Interviewer: This site on a HAD family hydrolase from an uncultured Faecalibaculum species sets greasy side chains among many acidic ones. How does a binder suit both? The starting point is a 64-residue minibinder.

Target: MTGAIFDVDGTLLDSMGVWDTLASRYLMSQGIQPAPNLDSRVKTMSTDQAARYFQTVCGLQKSVEKIQTDIHDSLEQFYREEAELRPGMREFLDGLSAAGIRMCTATATDRTLVEAALKRCGVLHHFVGVFTCDEIGAGKDEPQIYEAALKHLQTEKSRTFVFEDALHALETAKKAGFRTVGVFEEHEPDQEAVQRSAEYYVRNQQDLARLLQTMESMEEES

Starting binder: VTFFDADSSDPRAVRARYRFERGRLRRRLRAAVRSGDDDLADELRSLLRILVIQQQFYMFRIRR

Predicted complex (target, then binder):
């Protein structure tokens, strides 16, 4: 029995870029011209630090708590209304479902955000389970989220593919005995290491289409 | 109001604290809704949104 476990941000969704612009988009929505490099600075901050920076340096006249809920609501709006599937991913997921391949997600992102995006993209129904690091209690430097998804899929580990864009997550899945698919995502700094680590590497729609044929053949032969 | 283990570099401990606080607030929210305490329910919804975004910023910073 063949299975698939998908990371969401940077793998299913073309979404990692939201972090490049989240702070500047928020300040512009508040009528404040963002300083150069605002988004770079905020990437290294907690939300409390970012909120205090917006108050004291950028002149935003709101409480820290209100700024934090505003930022949450801005991120939620991105997932609910703007986030898109990577090119070719809809056809890939449709093909896996048609082949009877069971699928779950494994994500560090909040369940509410992920489900909103996948529902709006019309693909949530493909997944028999959504697993989050928060609910599992472990990050992707450990295999627990993938093991929980595997148990839910009831597939064989040696026939279960983990799709990830991040090197550390691919290495975790590989060490745990899963098949691995590295997905190109420009914010991962070492694409050569991803290619070396993963059994398969997909950059684009054509690569996804070829991988689909491979996975269809494996399921037919099981 | 903010849950964050600022003195720990152990992501497991930080995730456990977020999970605990989110669970506690969700239970309180369910109780407030059942009792019709709309002001408390709104406050708890705001706190839950704050915990979610705090956790997402944390997870983004440690993504590797």
């Amino acid at each position: 029995m063949t299975g698939a476990i998908f990371d969401v941000d940077g793998t299913l969704l073309d979404s990692m870029g939201v972090w490049d612009t989240l702070a500047s988009r928020y300040l512009m929505s508040q009528g404040i011209q963002p300083a150069p490099n605002l988004d770079s600075r905020v990437k290294t901050m907690s939300t409390d630090q970012a909120a205090r920076y917006f108050q004291t340096v950028c002149g935003l006249q709101k409480s820290v708590e209100k700024i934090q809920t505003d930022i949450h609501d801005s991120l939620e709006q991105f997932y609910r209304e703007e986030a898109e599937l990577r090119p070719g991913m809809r056809e890939f997921l449709d093909g896996l479902s048609a082949a009877g391949i069971r699928m779950c997600t494994a994500t560090a992102t909040d369940r509410t955000l992920v489900e909103a995006a996948l529902k709006r993209c019309g693909v949530l129904h493909h997944f028999v389970g959504v697993f989050t690091c928060d609910e599992i209690g472990a990050g992707k430097d450990e295999p627990q989220i993938y093991e929980a998804a595997l148990k839910h899929l009831q597939t064989e580990k040696s026939r279960t593919f983990v799709f990830e864009d991040a090197l550390h997550a691919l290495e975790t899945a590989k060490k745990a005995g899963f098949r691995t698919v590295g997905v190109f995502e420009e914010h991962e700094p070492d694409q050569e290491a991803v290619q070396r680590s993963a059994e398969y590497y997909v950059r684009n729609q054509q690569d996804l289409a070829r991988l689909l044929q491979t996975m269809e053949s494996m399921e037919e032969e099981s | 109001v903010t849950f964050f283990d600022a003195d720990s570099s152990d992501p497991r401990a930080v995730r456990a604290r977020y999970r605990f606080e989110r669970g506690r607030l969700r239970r309180r929210l369910r109780a407030a809704v059942r009792s019709g305490d709309d002001d408390l329910a709104d406050e708890l919804r705001s706190l839950l949104r704050i915990l979610v975004i705090q956790q997402q910023f944390y997870m983004f910073r440690i993504r590797r």

Designer: Its second helix lays I53, F57 and F60 against the hydrophobic surface around target W19 and I71, while arginines on both helices meet carboxylates. All structures and binding effects here are computed, not measured.

Interviewer: What does R15→I do in the first helix?

Designer: Computed binding goes up sharply, making this candidate the current lead. The arginine lies against target A138 and G139; isoleucine meets G137 and A138, and binder M59 gains contact with target C133. A compact hydrophobe may fit this loop of small residues better.

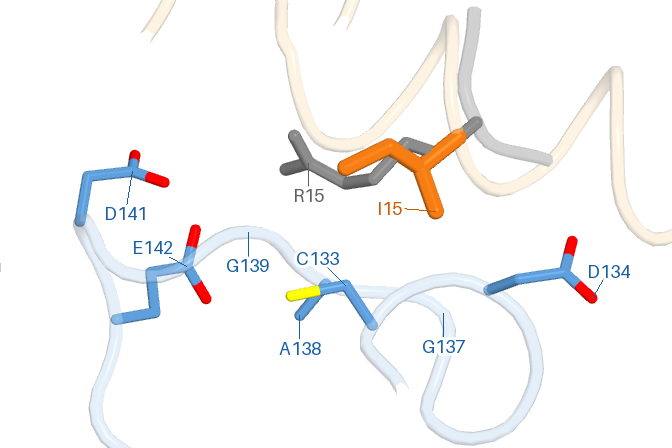
R15→I, with the old side chain gray, the new one orange and target residues, including G137, A138 and G139, blue. Only one of the repeated predictions is pictured each time, with dashes for its possible hydrogen bonds; the discussion ignores those that don't recur across predictions.

Interviewer: And Q56→F, in the second helix?

Designer: It is predicted to be deleterious. The ring adds contacts with target W19 and Y79 but loses glutamine's hydrogen bond to the target's D110 backbone, which may be worth more.

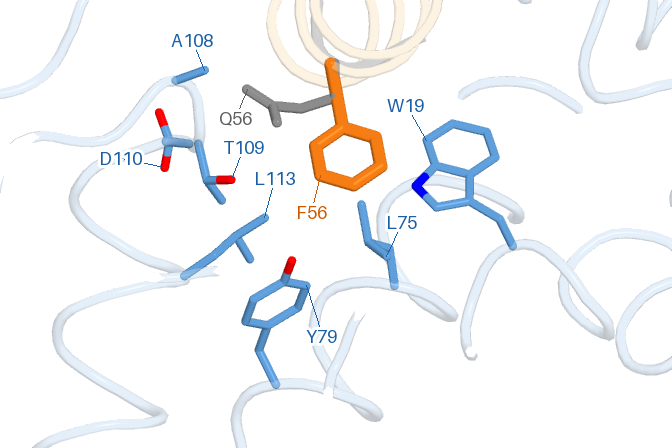
Q56→F beside target W19, Y79 and D110.

Interviewer: What about F60→Y, a turn further along?

Designer: That mutation is predicted to be beneficial and joins the current lead. Both rings touch target M16, W19 and K43, so the contacts don't explain the gain.

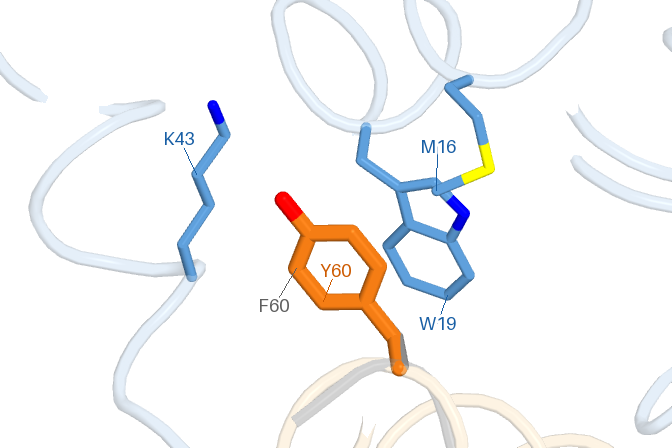
F60→Y with target M16, W19 and K43.

Interviewer: Suppose T2→V, D10→N and I53→V come together?

Designer: The combination is predicted to be neutral and isn't kept. Neither new loop residue touches the target steadily. In the second helix, valine keeps target T47, I71 and H72 while losing Q68 and L75.

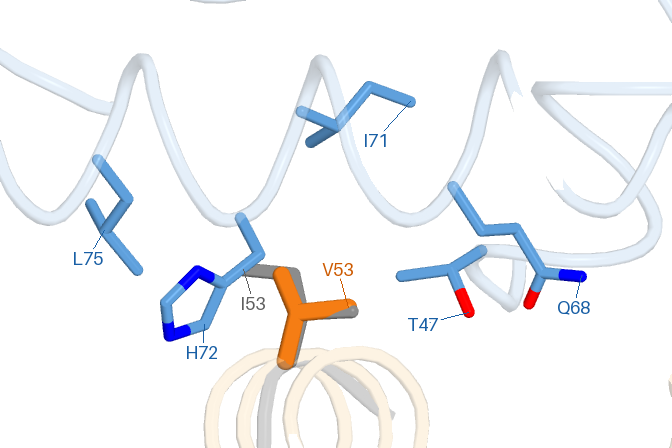
I53→V among target T47, Q68, I71, H72 and L75.

Interviewer: How does S9→T fare?

Designer: Computed binding is essentially unchanged, so serine stays. Neither residue at this loop position makes lasting contact with the target.

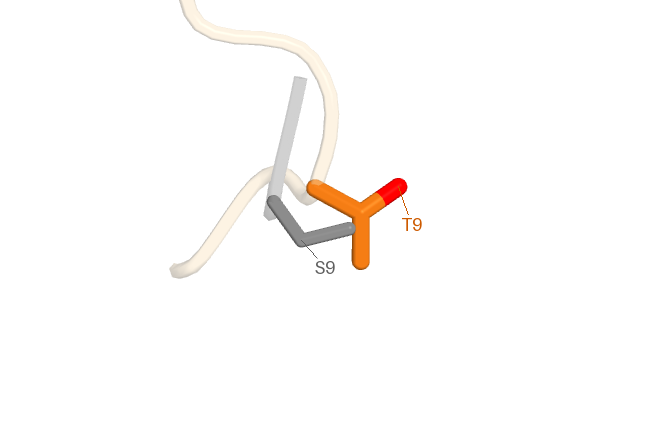
S9→T, with no target residue near enough to draw.

Interviewer: What happens with F57→Y?

Designer: Computed binding goes down steeply. Phenylalanine, on the second helix, sits among target W19, L22, S46, T47 and I71. Tyrosine hydrogen-bonds to the target backbone at K43 and M45 but leaves L22 and I71. Satisfying the hydroxyl probably draws the ring from its hydrophobic seat.

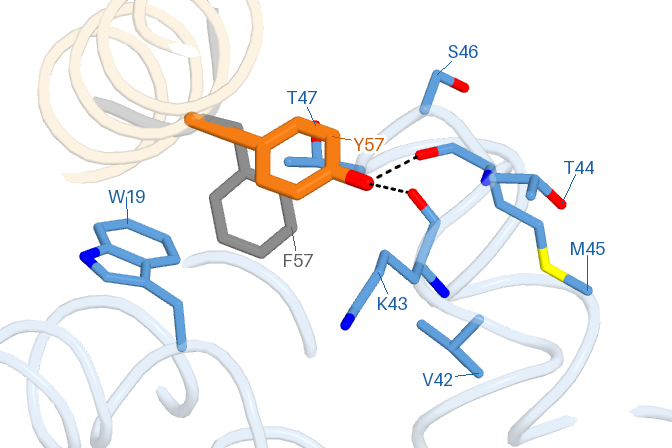
F57→Y near target W19, K43, M45 and T47.

Interviewer: And I53→F?

Designer: It is predicted to be severely damaging. The ring reaches target L22 but gives up Q68 and L75. Meanwhile, binder F57 loses target L22, and binder Q54 loses its hydrogen bond to target Q68. The extra bulk seems to displace its neighbours.

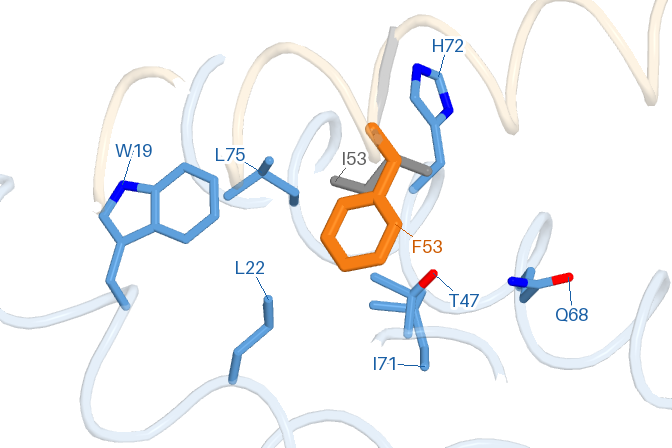
I53→F with target L22, Q68, I71 and L75.

Interviewer: Earlier in that helix, what does R49→M do?

Designer: Computed binding goes down. Methionine preserves the contacts with target T69 and H72 but cannot form the salt bridge to D73, suggesting that the charge matters.

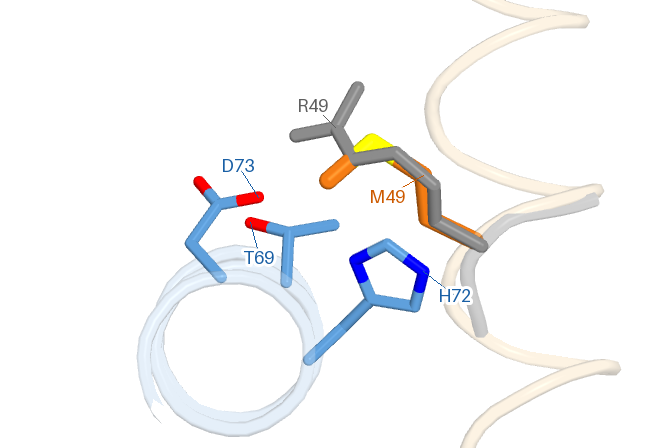
R49→M beside target T69, H72 and D73.

Interviewer: How about V52→Y on the same helix?

Designer: This candidate's mutation is predicted to be deleterious. Tyrosine keeps target H72 and D110, adding L113 and a hydrogen bond to the D110 backbone. The first helix gains some contacts too, but binder I15 loses target G137 and A138, and binder R22 loses its salt bridge to target D110. The larger ring may shift how that helix sits.

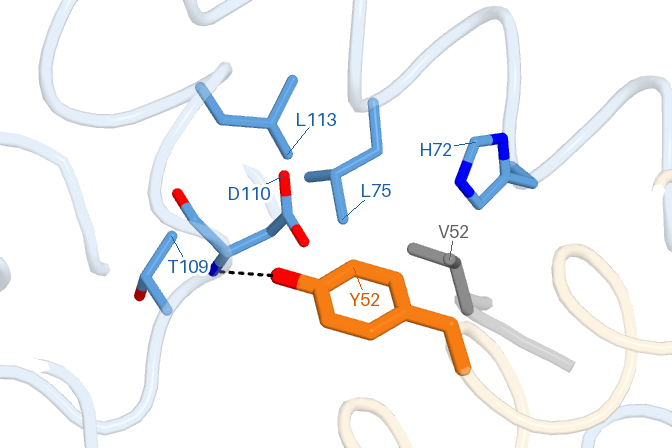
V52→Y near target H72, D110 and L113.

Interviewer: What comes of combining A6→P, S35→A and I53→V?

Designer: Together they are predicted to be tolerated, with no gain, so the current lead stands. Binder positions 6, in a loop, and 35, in the first helix, have no steady target contact before or after. Valine again sheds target Q68 and L75, hinting that it can do without them.

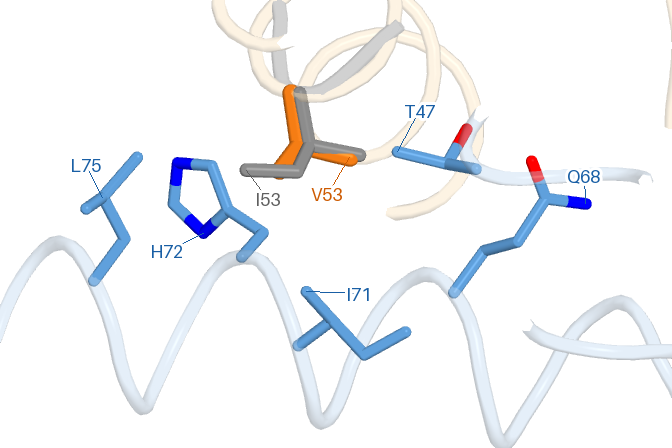
I53→V with target T47, Q68, I71, H72 and L75.

Interviewer: And S46→K in the binder's second helix?

Designer: Computed binding drops. Serine only grazes target T69, whereas lysine rests against it and forms a salt bridge with target E65. Those added contacts leave the loss unexplained.

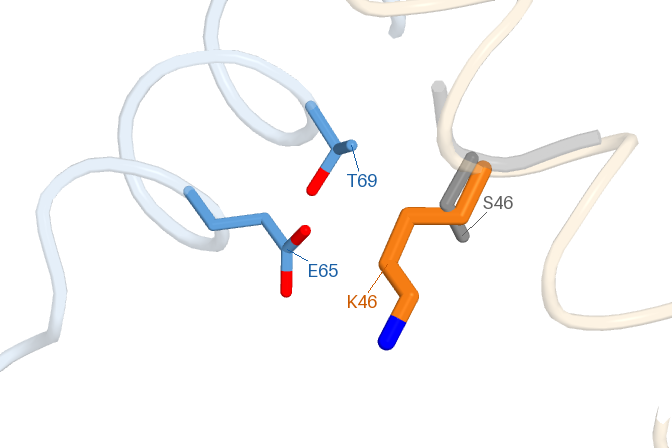
Binder S46→K beside target E65 and T69.

Interviewer: What does R63→Y do at that helix's end?

Designer: It is predicted to be damaging. Arginine pairs with target D165, touches M16 and makes hydrogen bonds involving backbone with D9 and H168. Tyrosine instead lies against target G139, D141 and H168, hydrogen-bonding to D141. Binder Q56, F57 and Y60 also lose contacts, although others appear, so accommodating the ring may unsettle the helix.

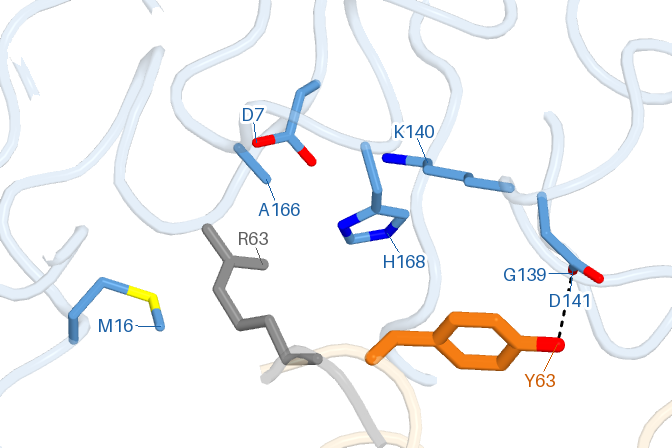
R63→Y among target M16, G139, D141 and H168.

Interviewer: And R63→S?

Designer: Computed binding holds about level, and arginine stays. Serine gives up those interactions and merely brushes target H168. The missing salt bridge alone is therefore unlikely to explain tyrosine's penalty.

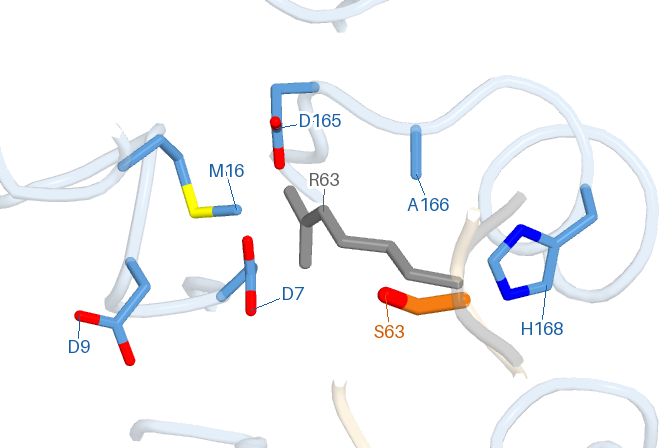
R63→S near target D9, M16, D165 and H168.

Interviewer: What about T2→V, I53→V and Q55→F together?

Designer: The set is predicted to be advantageous, and all three enter the current lead. Binder V2 settles against target D48, which threonine only skims. V53 retains just target I71 and H72, and F55 lies against target D134, as glutamine does. Binder Y18 and R19 also gain contacts with D134, and binder A6 with target S46. F55 is the ingredient absent from the earlier neutral combinations, but no candidate isolates it, so the credit stays with the set.

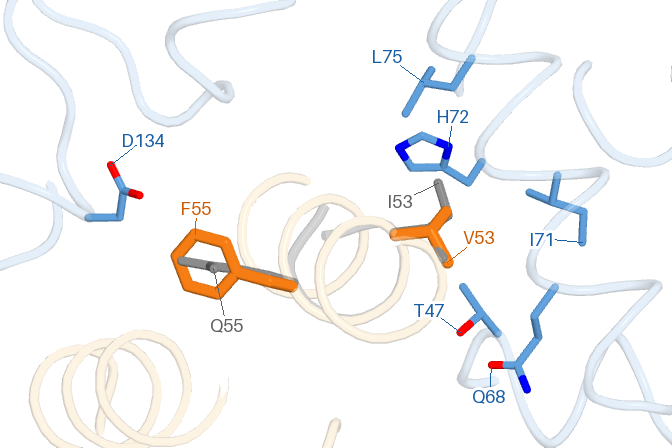
I53→V and Q55→F with target I71, H72 and D134.

Interviewer: How does R64→K fare at the binder's tail?

Designer: It is predicted to be neutral and isn't adopted. Arginine forms salt bridges with target E185 and E188, while lysine sits near the like charge of target K43. The contacts don't explain why this costs so little.

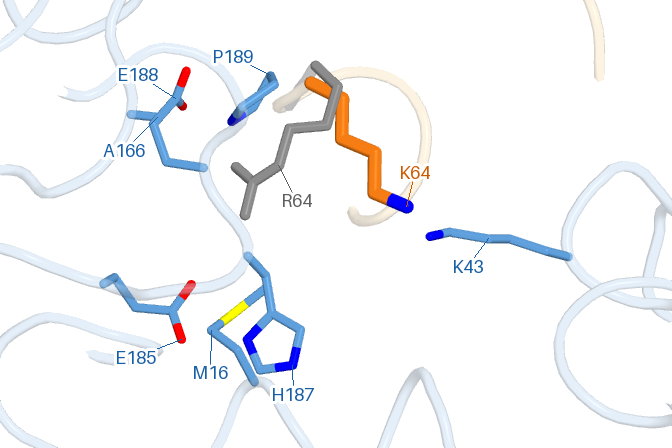
R64→K near target K43, E185 and E188.

Interviewer: Which design comes out best overall?

Designer: The one carrying T2→V, R15→I, I53→V, Q55→F and F60→Y. Its computed binding is far above the starting design's, and its interface is confidently predicted.

Final binder: VVFFDADSSDPRAVIARYRFERGRLRRRLRAAVRSGDDDLADELRSLLRILVVQFQFYMYRIRR

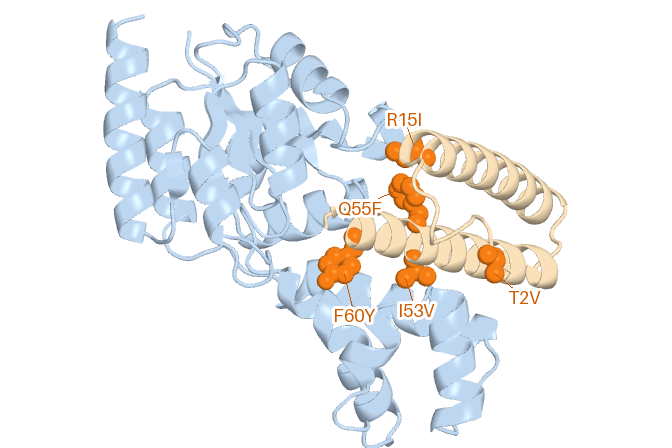
The final complex, with the target pale blue, the binder pale orange and side chains that differ from the start as orange spheres.

Interviewer: So what does this target want from a binder?

Designer: The predictions favor a closely fitted hydrophobic centre: phenylalanine at binder position 57 against target W19, L22 and I71, isoleucine or valine at 53, and tyrosine at 60, which in the final model also hydrogen-bonds to target D20. They strongly prefer isoleucine to arginine at 15, and favor V2, V53 and F55 as a group.

Around that centre, they favor keeping binder Q56 for the target's D110 backbone and binder R49 for target D73. The salt bridges from binder positions 63 and 64 appear more dispensable. They disfavor aromatic replacements at 52, 53, 56 and 63, a hydroxyl on the ring at 57, and lysine at 46. In these models, a new contact is often a poor trade when it disturbs the fit already in place.